Biochemist: The target is a PWI domain-containing protein from Platyhelminthes: MEQRAAKPTLSWLPPSATSSQKPLPPPPEEPHVSRLSTAEKKAVIKRIIEQIPTAKEDLFAYPIDWAIVDSEFVNTRIRPWVDKKIVAYIGESEATLSNFICEQVLEHNPPTKILTEIAMVLDEEAEVFVVKMWRLLIYVIAEKKLGLSV

The starting minibinder is: SAAERAARLEELLEGLERGEGTEESFREAYELAENDEQRYRALGAYLDIIENPEEVAEAYEEYI

Predicted complex (target, then binder):
């Protein structure tokens, strides 16, 4: 029983509606993002979030577009989150652990391997950490592919 | 007590779902929640209250 309603279909904007090429649109210096209203952007973000599996097994089986996951992506979007969570779990920053985790992601390692390796440090917290990190990874990849980053 | 905690949580969740919640009431609901179903119910309702899409994304990233 993941949600009160089945996967919501309440979004006002179908995902496929944004790939139009029209001769009339202005030549934007900014990509497609500038054409979406505040409400339309929110609806797209909500749809991305609703598609992310909540169960660990489904989440870890979710296909990752690893071509997106390079050094700049990891250091800009993943590392800040990792650093914050390590402080939350350990009570202080720990650069060696942060670097290790970020390198595992950058090397495109499967989440089960990362979980096994960080369990030696985080013990029972390791599963929650990797599950949340994988939700983040899927979200940020989708956000980047759609040009939604602020 | 467990009964008082459950009643408070349901009150908070219903308020959030009516669009009457705040970040503070969301955080209280999130802390009272005992399982992921309740946490995602609270988070989903809170994200619906937020109008700014950048803030929606930031809240999701913070609370996932």

Structural biologist: All structures and outcomes here are computed rather than measured, so real binding may differ.

Biochemist: What happens when the binder's Asp48 goes to Thr and Ala57 to Leu?

Structural biologist: The mutant ranks far worse, with no reliable pose. Asp48, in helix 3, had a salt bridge to the target's Lys46, and Ala57, in helix 4, grazed its Ile45, Tyr139 and Glu143. Lost charge or crowding could be responsible.

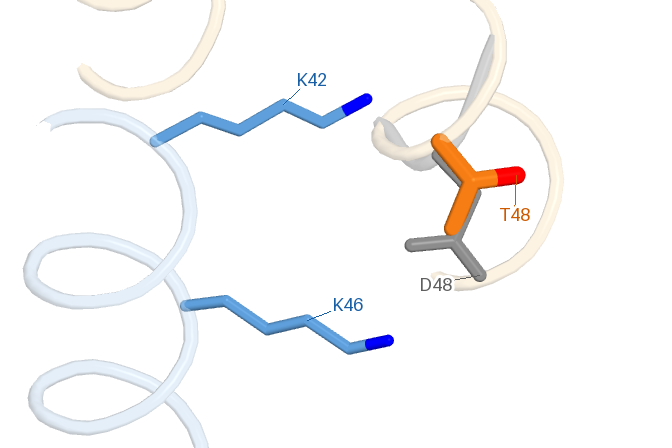
Asp48 to Thr overlaid on the earlier pose near Lys42 and Lys46, with the old side chain gray, the new orange and target residues blue. Throughout, dashed lines are the polar contacts of just the one model drawn; only those that persist from model to model count as bonds in the text.

Biochemist: And Glu17 to Asp with Asp48 to Ser?

Structural biologist: It ranks lower. Position 17, in helix 1, makes no lasting target contact either way. Ser48 keeps a backbone hydrogen bond to the target's Lys42 but loses the Lys46 salt bridge, and the binder's Leu47 loses its backbone bond to Lys42.

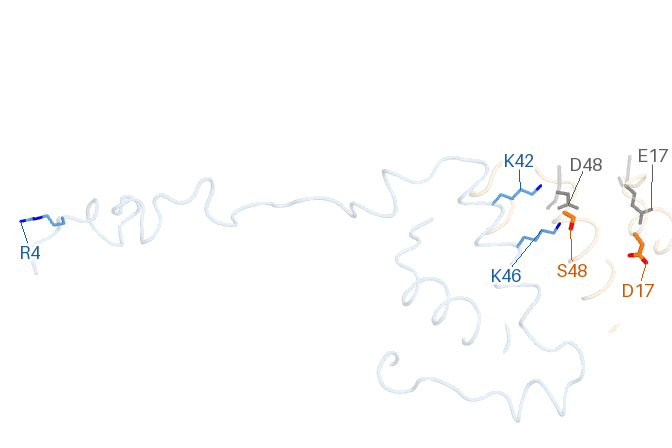
Asp48 to Ser and Glu17 to Asp, with the target's Arg4, Lys42 and Lys46.

Biochemist: What about Glu61 to Asp and Glu62 to Gln, in helix 4?

Structural biologist: The modelled interface deteriorates sharply, leaving the binder's placement uncertain. These glutamates formed salt bridges with the target's Arg77 and Lys84, respectively. One mutation shortens a side chain and the other removes a charge, but their effects cannot be separated.

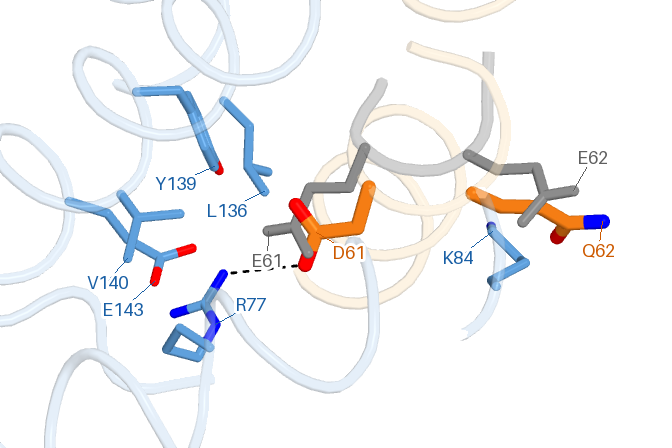
Glu61 to Asp and Glu62 to Gln, with the target's Arg77, Lys84 and Tyr139.

Biochemist: How does Asp48 to Glu do alone?

Structural biologist: It ranks worse. Glutamate preserves the bonds to the target's Lys42 and Lys46 and adds packing against Lys46, but the binder's Tyr60 loses touch with the target's Ile52. Side-chain length seems to matter as well as charge.

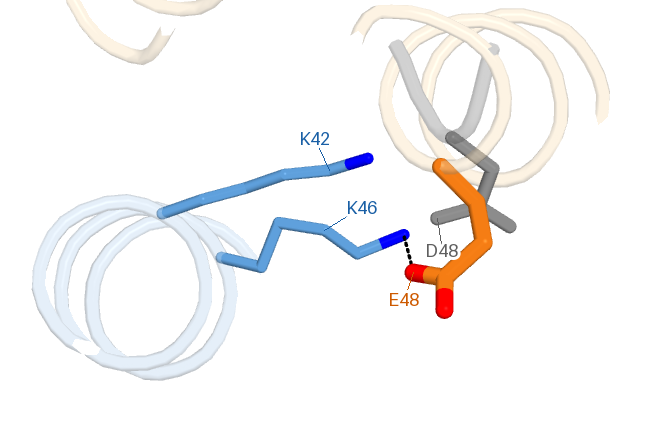
Asp48 to Glu beside the target's Lys42 and Lys46.

Biochemist: And Glu61 to Ile?

Structural biologist: The modelled interface improves, making this the best design so far. Glutamate had the Arg77 salt bridge and a backbone hydrogen bond to the target's Trp81, but lay against its Leu136 and Tyr139, near the like-charged Glu143. Isoleucine keeps only the Leu136 and Tyr139 packing. A hydrophobic side chain probably suits that patch and avoids the repulsion.

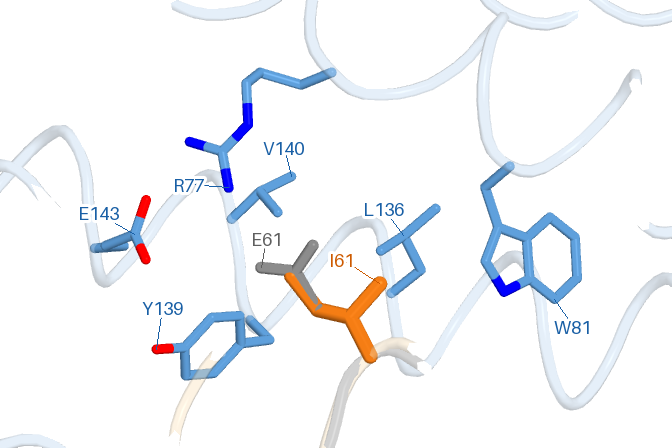
Glu61 to Ile among the target's Arg77, Trp81, Leu136, Tyr139 and Glu143.

Biochemist: With Ile61 carried forward, what does Pro53 to Val do?

Structural biologist: That mutant ranks lower. Proline rests on the target's Thr38 and Lys41, and valine touches both plus Lys42, so contacts don't explain it. Proline's rigidity may help at the start of helix 4.

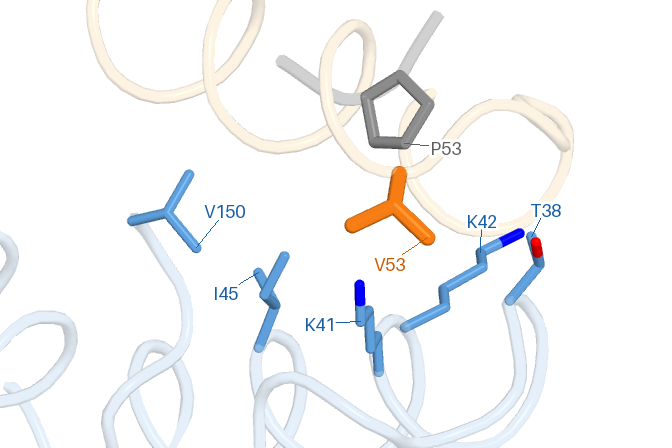
Pro53 to Val near the target's Thr38, Lys41 and Lys42.

Biochemist: What about Ala57 to Val?

Structural biologist: The modelled interaction gets weaker. Alanine now sits against the target's Tyr139 and Val150; valine trades Val150 for Ile45, and the pose shifts. Despite new contacts elsewhere, the binder's Tyr60 and Ile61 both leave Tyr139, suggesting too little room for a branched residue.

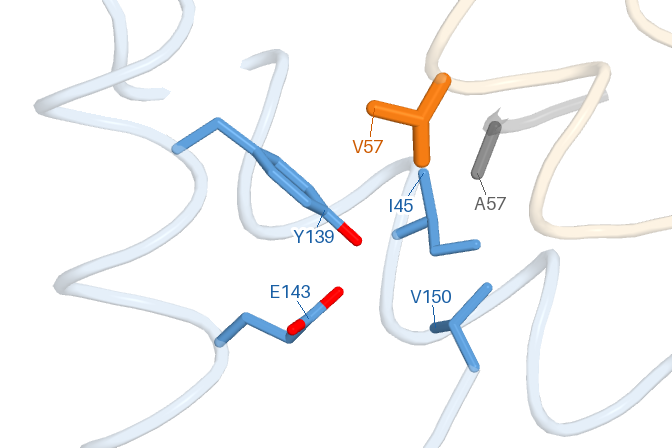
Ala57 to Val with the target's Ile45, Tyr139, Glu143 and Val150.

Biochemist: And Leu47 to Glu with Val56 to Phe?

Structural biologist: The pair ranks much worse. Glu47, in helix 3, gains a salt bridge to the target's Lys46, while Phe56, in helix 4, extends valine's Lys42 contact to Ile45 and Lys46. But the binder shifts, and its Asp48 loses both lysines. The new contacts may come at the expense of the original fit.

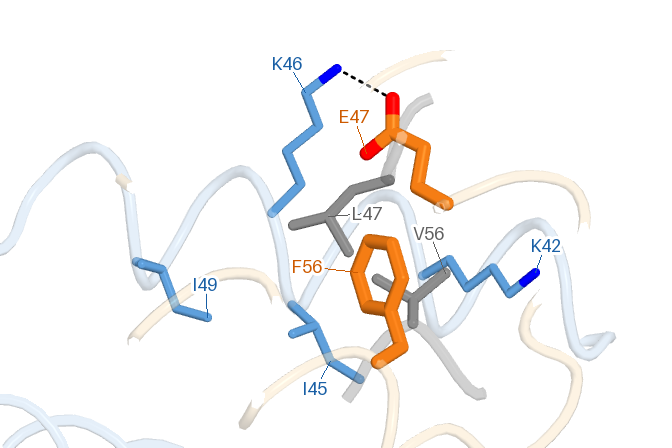
Val56 to Phe and Leu47 to Glu near the target's Lys42, Ile45 and Lys46.

Biochemist: How does Tyr60 to Gln fare?

Structural biologist: It ranks far lower, and no dependable pose emerges. From helix 4, the tyrosine lay against the target's Ile49, Ile52 and Tyr139. Smaller, polar glutamine presumably cannot cover that hydrophobic surface.

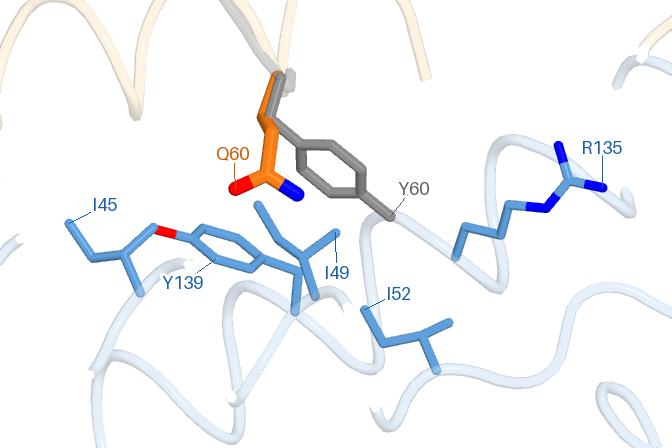
Tyr60 to Gln overlaid on the earlier pose, with the target's Ile49, Ile52 and Tyr139.

Biochemist: What about Asp48 to Trp with Glu62 to Asp?

Structural biologist: The modelled interface deteriorates greatly. Asp62 retains the salt bridge to the target's Lys84. Trp48 leans on its Lys42 and Lys46 but cannot pair with their charges, and the binder's Leu47 loses its bond to Lys42. I suspect position 48, though both changed together.

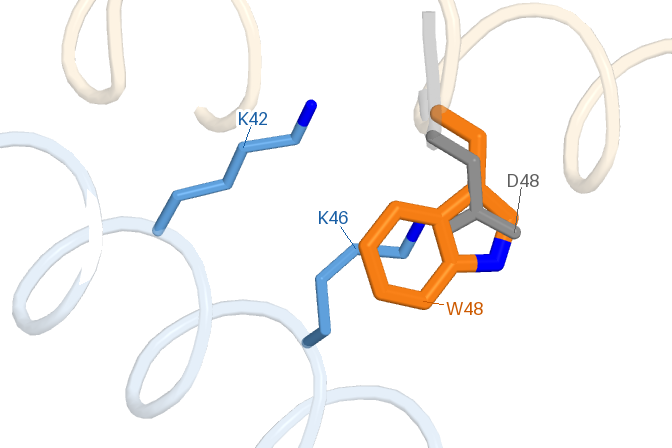
Asp48 to Trp beside the target's Lys42 and Lys46.

Biochemist: And Val56 to Ala?

Structural biologist: It ranks worse. Both residues touch the target's Lys42, so the contacts give no clear reason. Alanine may cover less of the lysine's hydrocarbon stem.

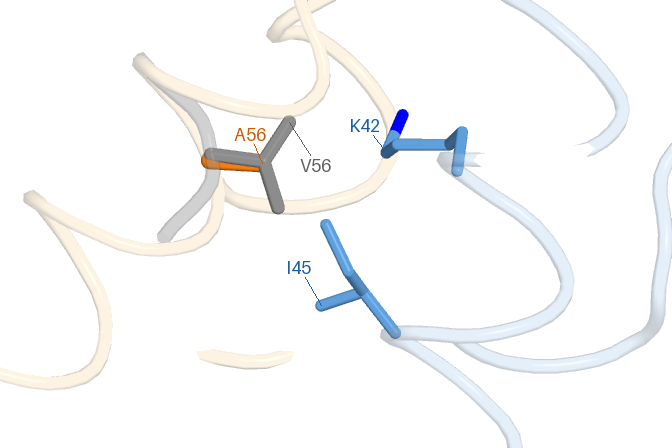
Val56 to Ala near the target's Lys42 and Ile45.

Biochemist: What do Tyr40 to Glu and Tyr60 to Glu do together?

Structural biologist: The mutant ranks far worse and cannot be placed with confidence. Tyr40, in helix 3, rested on the target's Thr54 and hydrogen-bonded to its Arg135. Both rings are gone, and a charge facing the target's Ile49 and Ile52 is probably costly, given that replacing Tyr60 alone was already damaging.

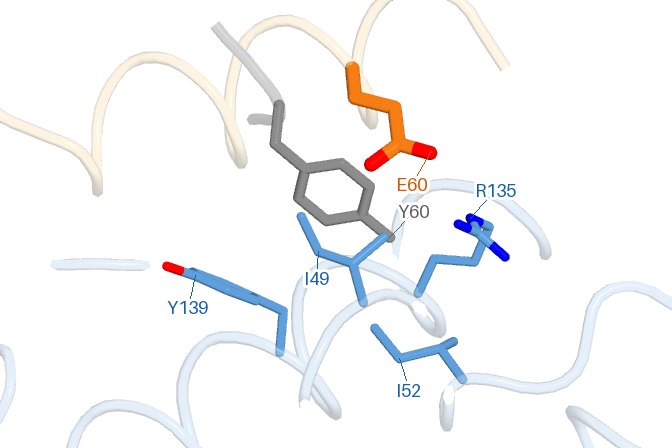
Tyr60 to Glu with the target's Ile49, Ile52, Arg135 and Tyr139.

Biochemist: And Tyr40 to Phe with Ile64 to Leu?

Structural biologist: The modelled interaction gets stronger, and this becomes the best design so far. Phe40 stays on the target's Thr54 and packs against Arg135 instead of hydrogen-bonding to it. At the binder's C-terminus, Leu64 keeps isoleucine's packing on Arg135 and Leu136 and its backbone bond to Arg135, and also reaches Lys132. Either mutation could supply the gain.

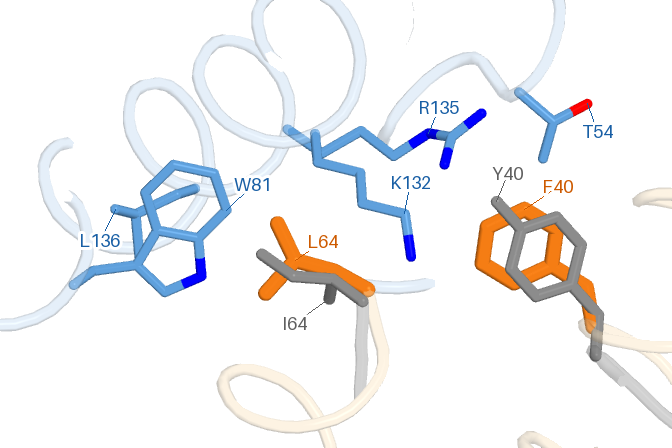
Ile64 to Leu and Tyr40 to Phe, with the target's Thr54, Lys132, Arg135 and Leu136.

Biochemist: Keeping those, what about Phe40 to Gln with Glu54 to Lys?

Structural biologist: The ranking is essentially unchanged, so neither is adopted. Gln40 only brushes the target's Thr54 and Arg135, while Lys54, in helix 4, touches its Val150 as glutamate did. Both positions look tolerant, unless the effects cancel.

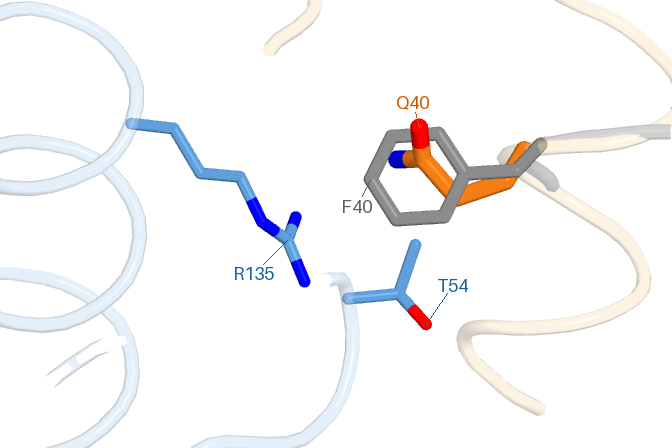
Phe40 to Gln near the target's Thr54 and Arg135.

Biochemist: How does Ala57 to Val do in this background?

Structural biologist: It ranks much lower. Valine again swaps the target's Val150 for Ile45 and displaces the binder. Some contacts form, but the binder's Asp36 and Phe40 lose Arg135, and its Pro53 loses Lys42. Crowding again seems likely.

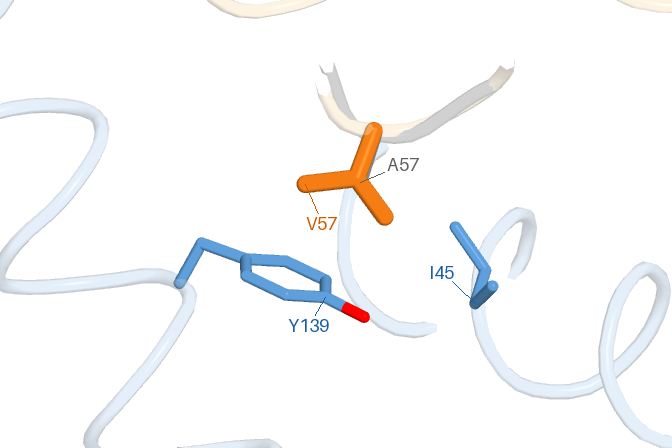
Ala57 to Val with the target's Ile45 and Tyr139, the old binder overlaid on the new pose.

Biochemist: And Phe40 to Tyr with Pro53 to Arg?

Structural biologist: The modelled interface deteriorates badly. Arg53 exchanges the target's Thr38 for Ile45 and brings positive charge close to its Lys41. The pose shifts, Tyr40 only skims the target's Lys132 and Arg135, and the binder's Leu64 loses Lys132 and its bond to Arg135. Repulsion is plausible, though this mutant doesn't isolate it.

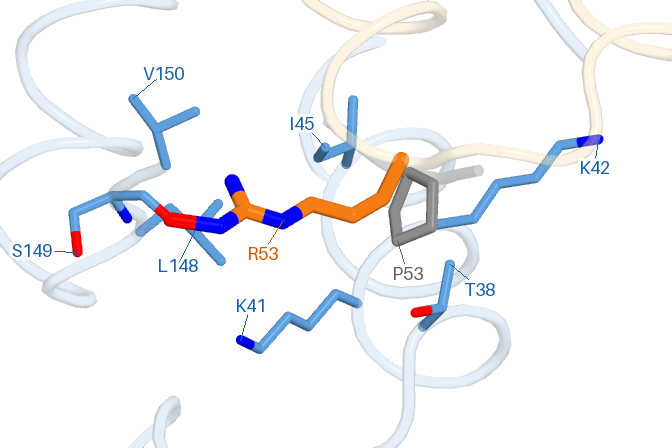
Pro53 to Arg near the target's Thr38, Lys41, Lys42 and Ile45, the old binder overlaid on the new pose.

Biochemist: Which design is best overall?

Structural biologist: The one combining Tyr40 to Phe, Glu61 to Ile and Ile64 to Leu. It ranks far above the start, with a confidently predicted interface: SAAERAARLEELLEGLERGEGTEESFREAYELAENDEQRFRALGAYLDIIENPEEVAEAYIEYL

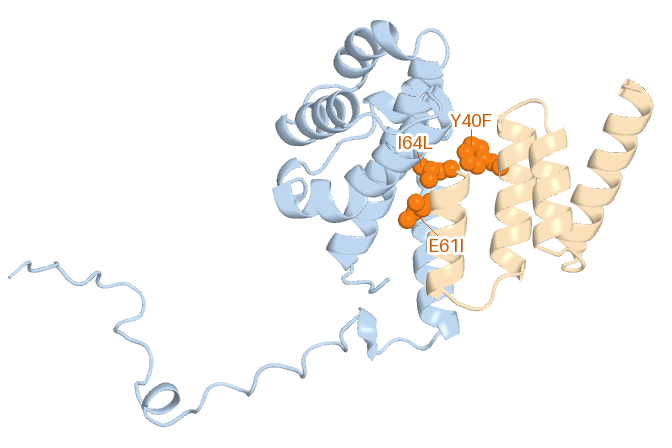
The final complex, with the target pale blue, the binder pale orange and changed side chains as orange spheres.

Biochemist: So what does this target want from a binder?

Structural biologist: The predictions favor a hydrophobic face on helix 4: aromatic Tyr60 against the target's Ile49, Ile52 and Tyr139, Ile61 against Leu136 and Tyr139, and small Ala57 beside them. The binder's Pro53 and Val56 suit the surface around the target's Lys42. Phe40 and Leu64 together flank the target's Arg135, though position 40 appears more forgiving.

Around that core, the binder's Asp48, Asp36 and Glu62 pair with the target's Lys46, Arg135 and Lys84, respectively, while backbone hydrogen bonds hold its Lys42. The predictions argue against replacing Asp48 or Pro53, enlarging Ala57, shrinking Val56, or putting glutamine or an acid at 60 or an acid at 61. Extra contacts are not worth seeking if they push the binder out of its pose.